# Mutational analysis of a nanobody designed against RNA polymerase Rpb6

Target, eukaryotic RNA polymerase Rpb6: MGGGEDPDNADPNDDNVVVSGDASAAAAAREAAKNTVTSEKDKKVPNDKRTTTPYMTKYEKARVLGTRALQISGNAPVLIDVEGMTDPLQIAAKELQEKKIPLVVRRYLPDGFYEDWTCEELLT

Starting nanobody (numbered sequentially, not by an antibody scheme): DVQLVESGGGLVQPGGSLRLSCAASGDTISNYIMGWYRQAPGKQRELVATINSSGSTYYADSVKGRFTISRDNAKNTVYLQMNSLRPEDTAVYYCNAFDEGGPDGGDQYWGQGTLVTVSS

Predicted structure:
């Protein structure tokens, strides 16, 4: 169930978006999103024009696993057969291995544009 | 910061081979995801090949089987062996280093490029 915010503004605070890349650009995007929803959509790099690495970075992996483990602890549906596992971080690690984590990594570039990469498509 | 300098570009006939080199300085490349990109005139820059810190590689479909990326961490250098070259491989080739392990997660560095022309 979403909050009262407009889901179209590509809000960097979305629980399903893991922010990566230039920290100053990411902070500026959060402030700009408070002013207008259309400016954030204009900053997305089309999927076929992305130029950053297809590999999930070590930083992104740590953020993805931590975020997913918190979701699982909060009763989000698990997307794998847990086979007796109860530790949310262990479950998230298995989800990552099976490419089932339903999160998007958003990489901010220094110019304020960003690339969205799904956890499924990133190489590990 | 790492500085990257590409070399090895030139003019080659279709079917020929070239080996590009990317010499890095200012930092060791051992913890970086290294890559080659190319940009043809009037086109957007596109990924060609990457190699991560453990040696795993990825190739664009258009070059798979013809190009090989490798790294030599002792020489702080990355290579792109290009075989069976085609006119559509004509582009400026750029070396890229992507910081894999830093807490900021996402800084990348580019060389200035080396021109490859494949023409009869």
């Amino acid at each position: 169930m979403g909050g009262g915010e407009d889901p179209d503004n590509a809000d960097p605070n979305d629980d399903n978006v893991v922010v990566s890349g230039d920290a100053s650009a990411a902070a500026a995007a959060r402030e700009a999103a408070k002013n207008t929803v259309t400016s954030e959509k204009d900053k997305k790099v089309p999927n076929d024009k992305r130029t950053t690495t297809p590999y999930m970075t070590k930083y992104e992996k740590a953020r993805v696993l931590g975020t997913r483990a918190l979701q699982i602890s909060g009763n989000a549906p698990v997307l794998i057969d847990v086979e007796g596992m109860t530790d949310p971080l262990q479950i998230a690690a298995k989800e990552l291995q099976e490419k089932k984590i339903p999160l998007v990594v958003r990489r901010y570039l220094p110019d304020g544009f960003y690339e969205d990469w799904t956890c499924e498509e990133l190489l590990t | 910061d790492v500085q990257l300098v590409e070399s090895g570009g030139g003019l080659v006939q279709p079917g020929g081979s070239l080996r590009l080199s990317c010499a890095a300085s200012g930092d060791t490349i051992s913890n970086y995801i290294m890559g080659w990109y190319r940009q043809a005139p009037g086109k957007q820059r596109e990924l060609v090949a990457t190699i991560n810190s453990s040696g795993s590689t990825y190739y664009a479909d258009s070059v798979k089987g013809r190009f090989t990326i490798s790294r030599d961490n002792a020489k702080n250098t990355v290579y792109l062996q290009m075989n069976s070259l085609r006119p559509e491989d004509t582009a400026v080739y750029y070396c890229n280093a992507f910081d894999e392990g830093g807490p900021d997660g996402g800084d990348q560095y580019w060389g200035q490029g080396t021109l490859v022309t494949v023409s009869s």

All structures and effects on binding were computed, not measured, and came from a structure prediction model's assessment of the interface.

(1) The binder mutations Ser56→Asp, Glu100→Thr and Gln108→Asp together ranked lower than the starting design, which remained the current lead. Ser56 had made a backbone hydrogen bond with target Tyr55, and Gln108 had grazed target Thr51 and Thr52. Glu100, in CDR3, had rested against target Thr57 and Lys58, pairing backbones with the latter. The candidate could not be placed reliably, and no single mutation could be blamed.

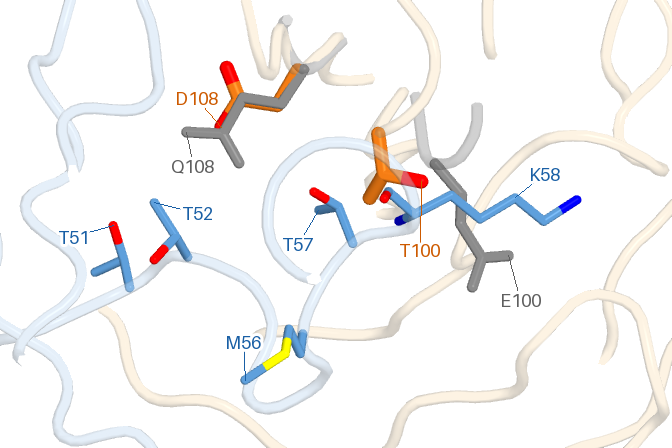
Glu100→Thr and Gln108→Asp are overlaid on the earlier pose, with old side chains gray, new ones orange, and target Thr51, Thr52, Thr57 and Lys58 blue. These views use one predicted model apiece and draw its polar contacts as dashes; the text goes by what most predictions agree on, which may be fewer bonds.

(2) Ser56→Leu, in CDR2, was disfavored by the calculation and discarded. Whereas serine had formed a backbone hydrogen bond with target Tyr55, the leucine candidate had no dependable binding geometry. A bulky hydrophobic side chain may fit poorly beside this tyrosine.

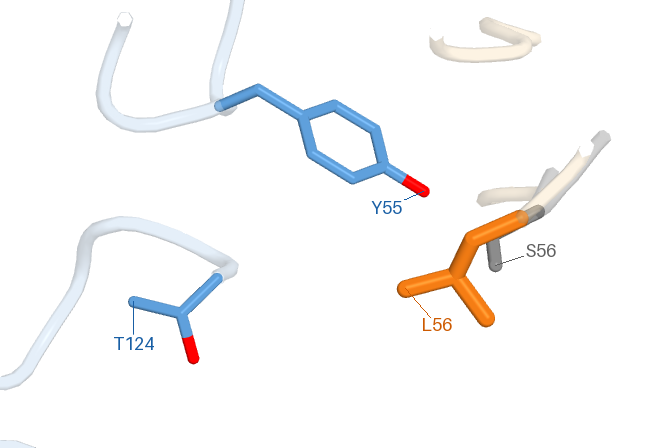
Ser56→Leu is shown with target Tyr55 and Thr124.

(3) With Asp104→Thr and Gly105→Tyr in CDR3, the modelled interaction got weaker, and neither was kept. Asp104 had brushed target Gly21, and Gly105 target Ser20, Gly21 and Tyr59. The new placement was uncertain, and such light contacts did not explain the result, although losing a flexible glycine may have constrained the loop.

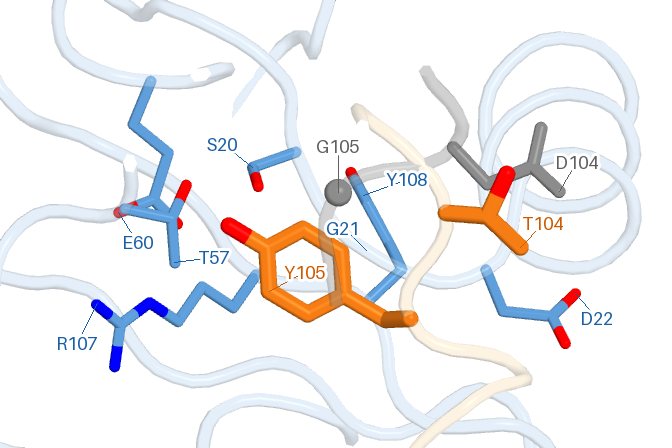
Asp104→Thr and Gly105→Tyr are overlaid on the earlier pose near target Ser20, Gly21, Asp22 and Glu60.

(4) Tyr58→His, in CDR2, ranked higher and gave a new lead. The tyrosine had lain against target Pro54 and Leu123; histidine kept Leu123 and exchanged Pro54 for Tyr55. Binder Ser53 also gained a hydrogen bond to target Lys58, suggesting that the smaller ring let the loop settle differently.

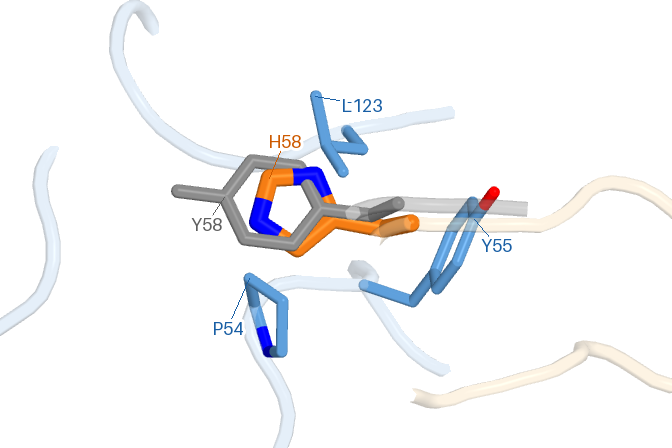
Tyr58→His is shown with target Pro54, Tyr55 and Leu123.

(5) The pair Ser54→Glu and Glu100→Asp was computed to be favorable and was carried forward. Position 54, in CDR2, had no persistent target contact before or after. Asp100 no longer leaned on target Thr57, but preserved the backbone pairing with target Lys58 and Tyr59, the further hydrogen bond to the Lys58 backbone and the packing against that lysine. The shorter acid may have suited this network better, though its effect was not isolated.

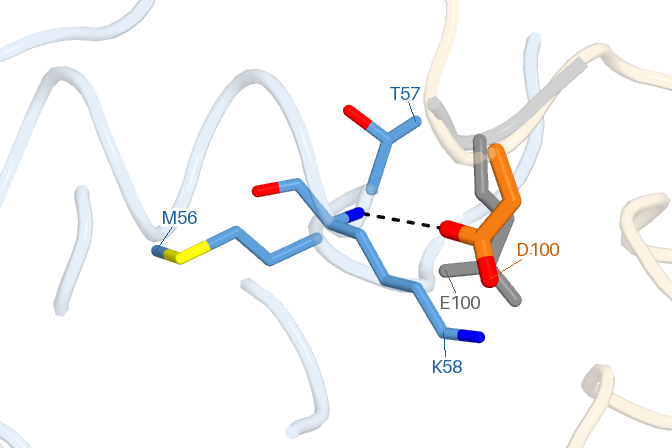
Glu100→Asp is shown with target Met56, Thr57 and Lys58.

(6) A candidate carrying Ser56→Glu and Gly105→Asp was inferior by the score, so the current lead stood. Glu56 retained the backbone hydrogen bond with target Tyr55 but lost serine's packing there. Asp105 gave up glycine's glancing contacts with target Ser20, Gly21, Thr57, Tyr59 and Glu60. Either loss could have mattered, as could repulsion between Asp105 and target Glu60.

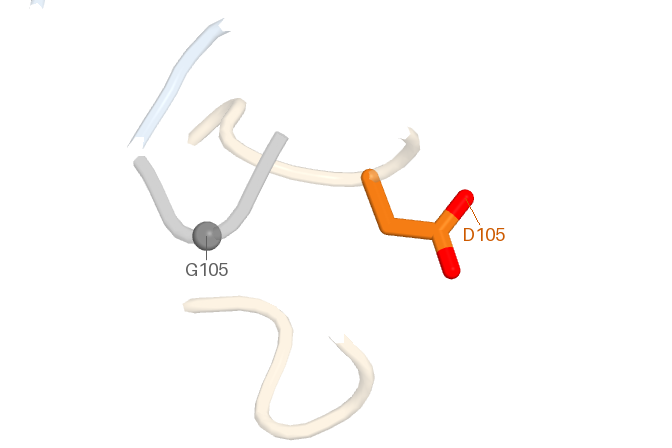
Gly105→Asp is shown with the old binder overlaid on the new pose and no target residue near enough to draw.

(7) His58→Lys, Gly101→Tyr and Asp107→Gly were jointly favored by the calculation, and all entered the current lead. Binder Lys58 lay against target Pro54 and Leu123, where histidine had met Tyr55 and Leu123; lysine's long hydrocarbon stem can suit such nonpolar neighbors. In CDR3, Gly101 had only skimmed target Lys58 and Tyr59, whereas Tyr101 both packed against target Lys58 and hydrogen-bonded to it. Position 107 had no lasting contact in either form. The gain could not be apportioned among the mutations.

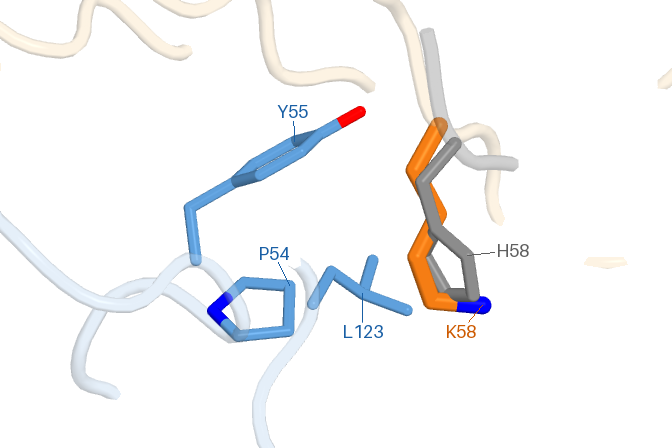
His58→Lys is shown with target Pro54, Tyr55 and Leu123.

(8) Ser56→Phe with Thr57→Trp ranked far lower and was rejected. In the current lead, both CDR2 residues engaged target Tyr55, Ser56 by packing and Thr57 through a backbone hydrogen bond. The model found no convincing arrangement for the candidate, perhaps because adjacent large aromatic groups crowded the tyrosine.

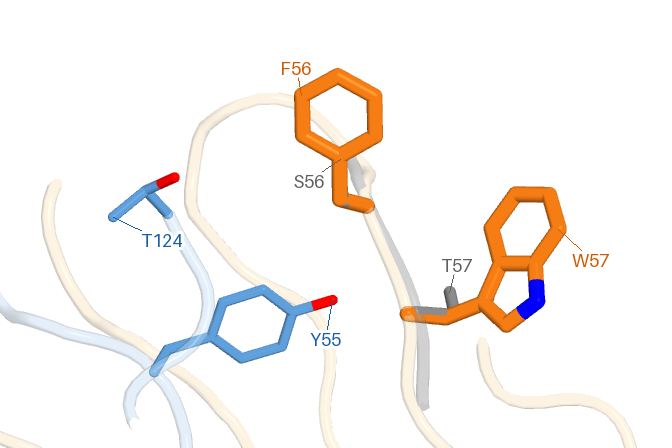
Ser56→Phe and Thr57→Trp are overlaid on the earlier pose beside target Tyr55 and Thr124.

(9) Ser56→Asp on its own was strongly disfavored and was dropped. Serine's packing against target Tyr55 dwindled to a marginal touch. Taken with the leucine result, this suggested that the site preferred a small, neutral side chain.

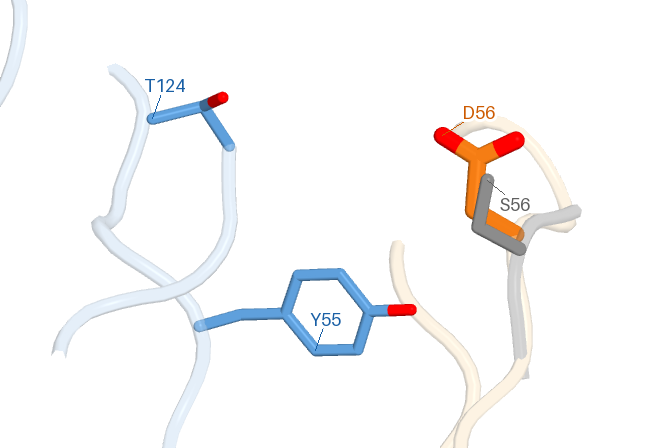
Ser56→Asp is shown with target Tyr55 and Thr124.

(10) Thr50→Phe and Glu54→Asp, both in CDR2, made the modelled interaction much weaker and were not retained. Phe50 met target Pro54 and Tyr55 as threonine had, while Asp54 lost a faint contact with target Lys58. Binder Asp100 gained a salt bridge to that lysine, but binder Tyr37, Gln44 and Ser56 lost their packing against target Thr51, Lys49 and Tyr55, respectively. The larger ring may have wedged the surfaces apart.

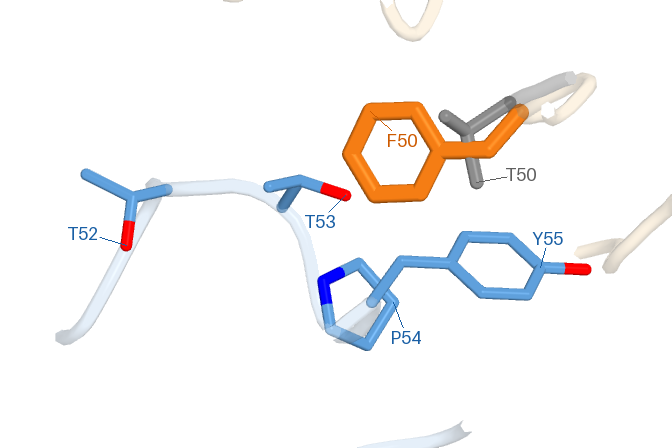
Thr50→Phe is shown with target Thr52, Thr53, Pro54 and Tyr55.

(11) Combining Ile33→Arg with Asp100→Tyr was computed to be highly unfavorable, leaving the current lead unchanged. Ile33, in CDR1, had nestled against target Thr53, Tyr55 and Thr57, and Asp100 had hydrogen-bonded to the backbone of target Lys58 and Tyr59. No trustworthy complex emerged. Either a charge in the isoleucine's packing site or a large ring at position 100 could have been responsible.

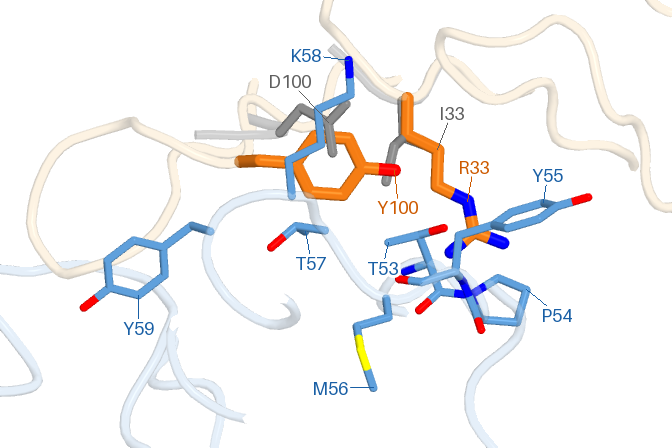
Ile33→Arg and Asp100→Tyr are overlaid on the earlier pose along target Thr53 to Tyr59.

(12) Asn52→Thr with Phe98→Asn was far inferior by the score and was set aside. Thr52, in CDR2, maintained asparagine's contact with target Tyr55. In CDR3, Phe98 had covered target Thr52, Thr53, Thr57 and Arg107, of which Asn98 reached only Thr53. The binder shifted, and its Ser56 lost packing against target Tyr55. Removal of the broad aromatic surface was the likelier cause, though it was not tested alone.

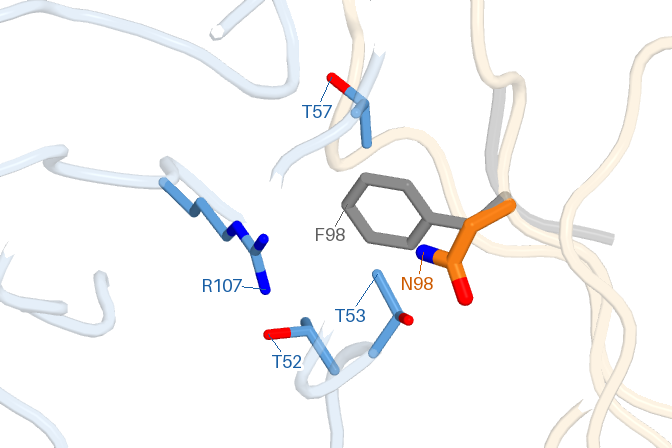
Phe98→Asn is shown with target Thr52, Thr53, Thr57 and Arg107.

(13) After Phe98→Tyr and Gly106→Glu, the modelled interaction got stronger, and both were adopted. Tyr98 kept an aromatic ring against target Thr52, Thr53 and Thr57, while losing Arg107. Glu106 lightly touched target Asp22, as glycine had, and also Pro110. Binder Gly105 gained a backbone-to-backbone hydrogen bond with target Ala23, so the benefit may have come from a repositioning of CDR3 by either mutation.

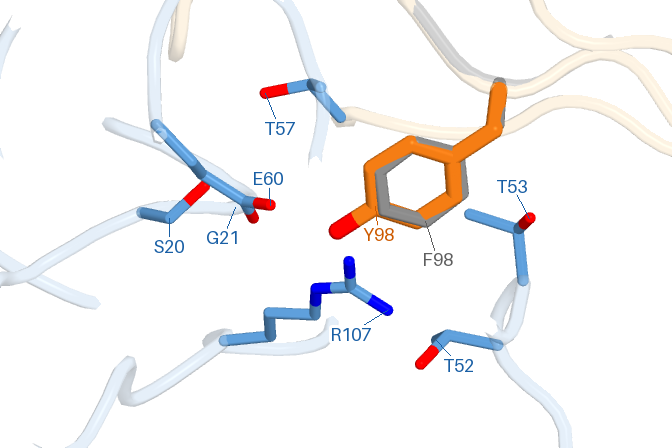
Phe98→Tyr is shown with target residues including Thr52, Thr53, Thr57 and Arg107.

(14) The single mutation Asp100→Gln ranked far below the current lead and was not kept. Glutamine still rested against target Lys58, but the hydrogen bonds to the backbone of target Lys58 and Tyr59 disappeared. Since both aspartate and glutamate had supported these bonds, the carboxylate probably mattered more than side-chain length.

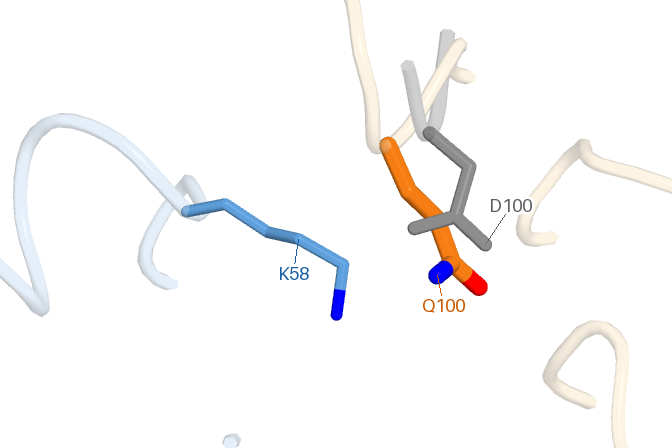
Asp100→Gln is shown beside target Lys58, with the old binder overlaid on the new pose.

(15) Ser56→Thr, Pro103→Val and Glu106→Gly were heavily disfavored as a set, and none was retained. Thr56 replaced packing against target Tyr55 with a backbone hydrogen bond, while binder Thr57 lost its own bond to that residue. Val103 lacked proline's contact with target Tyr59, and Gly106 grazed target Gly21 instead of Asp22 and Pro110. Poorer packing at both tyrosines plausibly contributed, as might the loss of proline's rigidity.

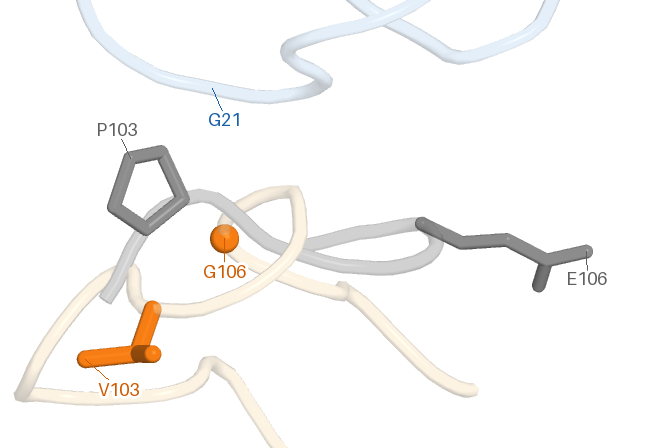
Pro103→Val and Glu106→Gly are shown with target Gly21, with the old binder overlaid on the new pose.

(16) The candidate with Ser53→Asp, Glu54→Asp and Gly102→Leu ranked lower and did not replace the current lead. Asp53 turned a slight contact with target Lys58 into a salt bridge, and binder Asp100 formed another, while Asp54 lost touch with that lysine. Leu102 lay against target Gly21, whereas glycine had brushed Tyr59. Binder Ser56 traded packing against target Tyr55 for a hydrogen bond, and Gly105 lost its backbone pairing with target Ala23. These losses apparently outweighed the added charge pairs.

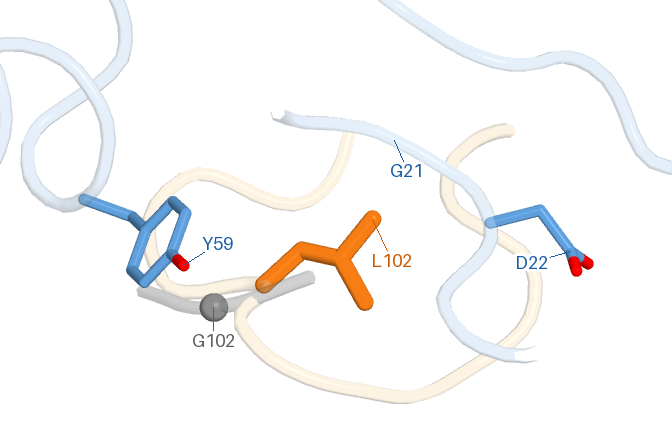
Gly102→Leu is shown with target Gly21, Asp22 and Tyr59.

Candidate 13 was the best overall, ranking far higher than the starting design, with a confidently predicted interface. It carried Ser54→Glu, Tyr58→Lys, Phe98→Tyr, Glu100→Asp, Gly101→Tyr, Gly106→Glu and Asp107→Gly.

Final sequence: DVQLVESGGGLVQPGGSLRLSCAASGDTISNYIMGWYRQAPGKQRELVATINSEGSTKYADSVKGRFTISRDNAKNTVYLQMNSLRPEDTAVYYCNAYDDYGPDGEGQYWGQGTLVTVSS

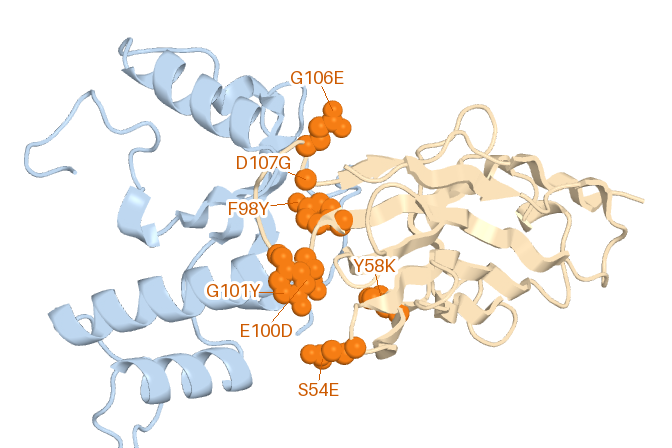
The final complex is shown with the target pale blue, the binder pale orange and side chains that differ from the start as orange spheres.

The predictions favored a binder that followed the target from Lys49 to Tyr59 through close packing and backbone hydrogen bonds. Framework Tyr37, Gln44 and Leu47 met target Thr51, Lys49 and Pro54, respectively. Modestly sized binder residues (Ile33, Thr50, Asn52, Ser56 and Thr57) surrounded target Tyr55, and binder Lys58 spanned target Pro54 and Leu123. In CDR3, the preferred designs had an aromatic residue at 98 over the target threonines and an acid at 100 against the target backbone. In the best design, Tyr101, Pro103 and Gly105 also engaged target Lys58, Tyr59 and Ala23, respectively.

The clearest changes to avoid, by these predictions, were replacing the binder's small, neutral Ser56 and removing its acid at 100. Evidence from combined mutations also argued against bulk at binder positions 50 and 57, arginine at 33, a small polar residue at 98, and replacement of Pro103 or Gly105. New salt bridges to target Lys58 did not compensate in candidates that lost packing elsewhere.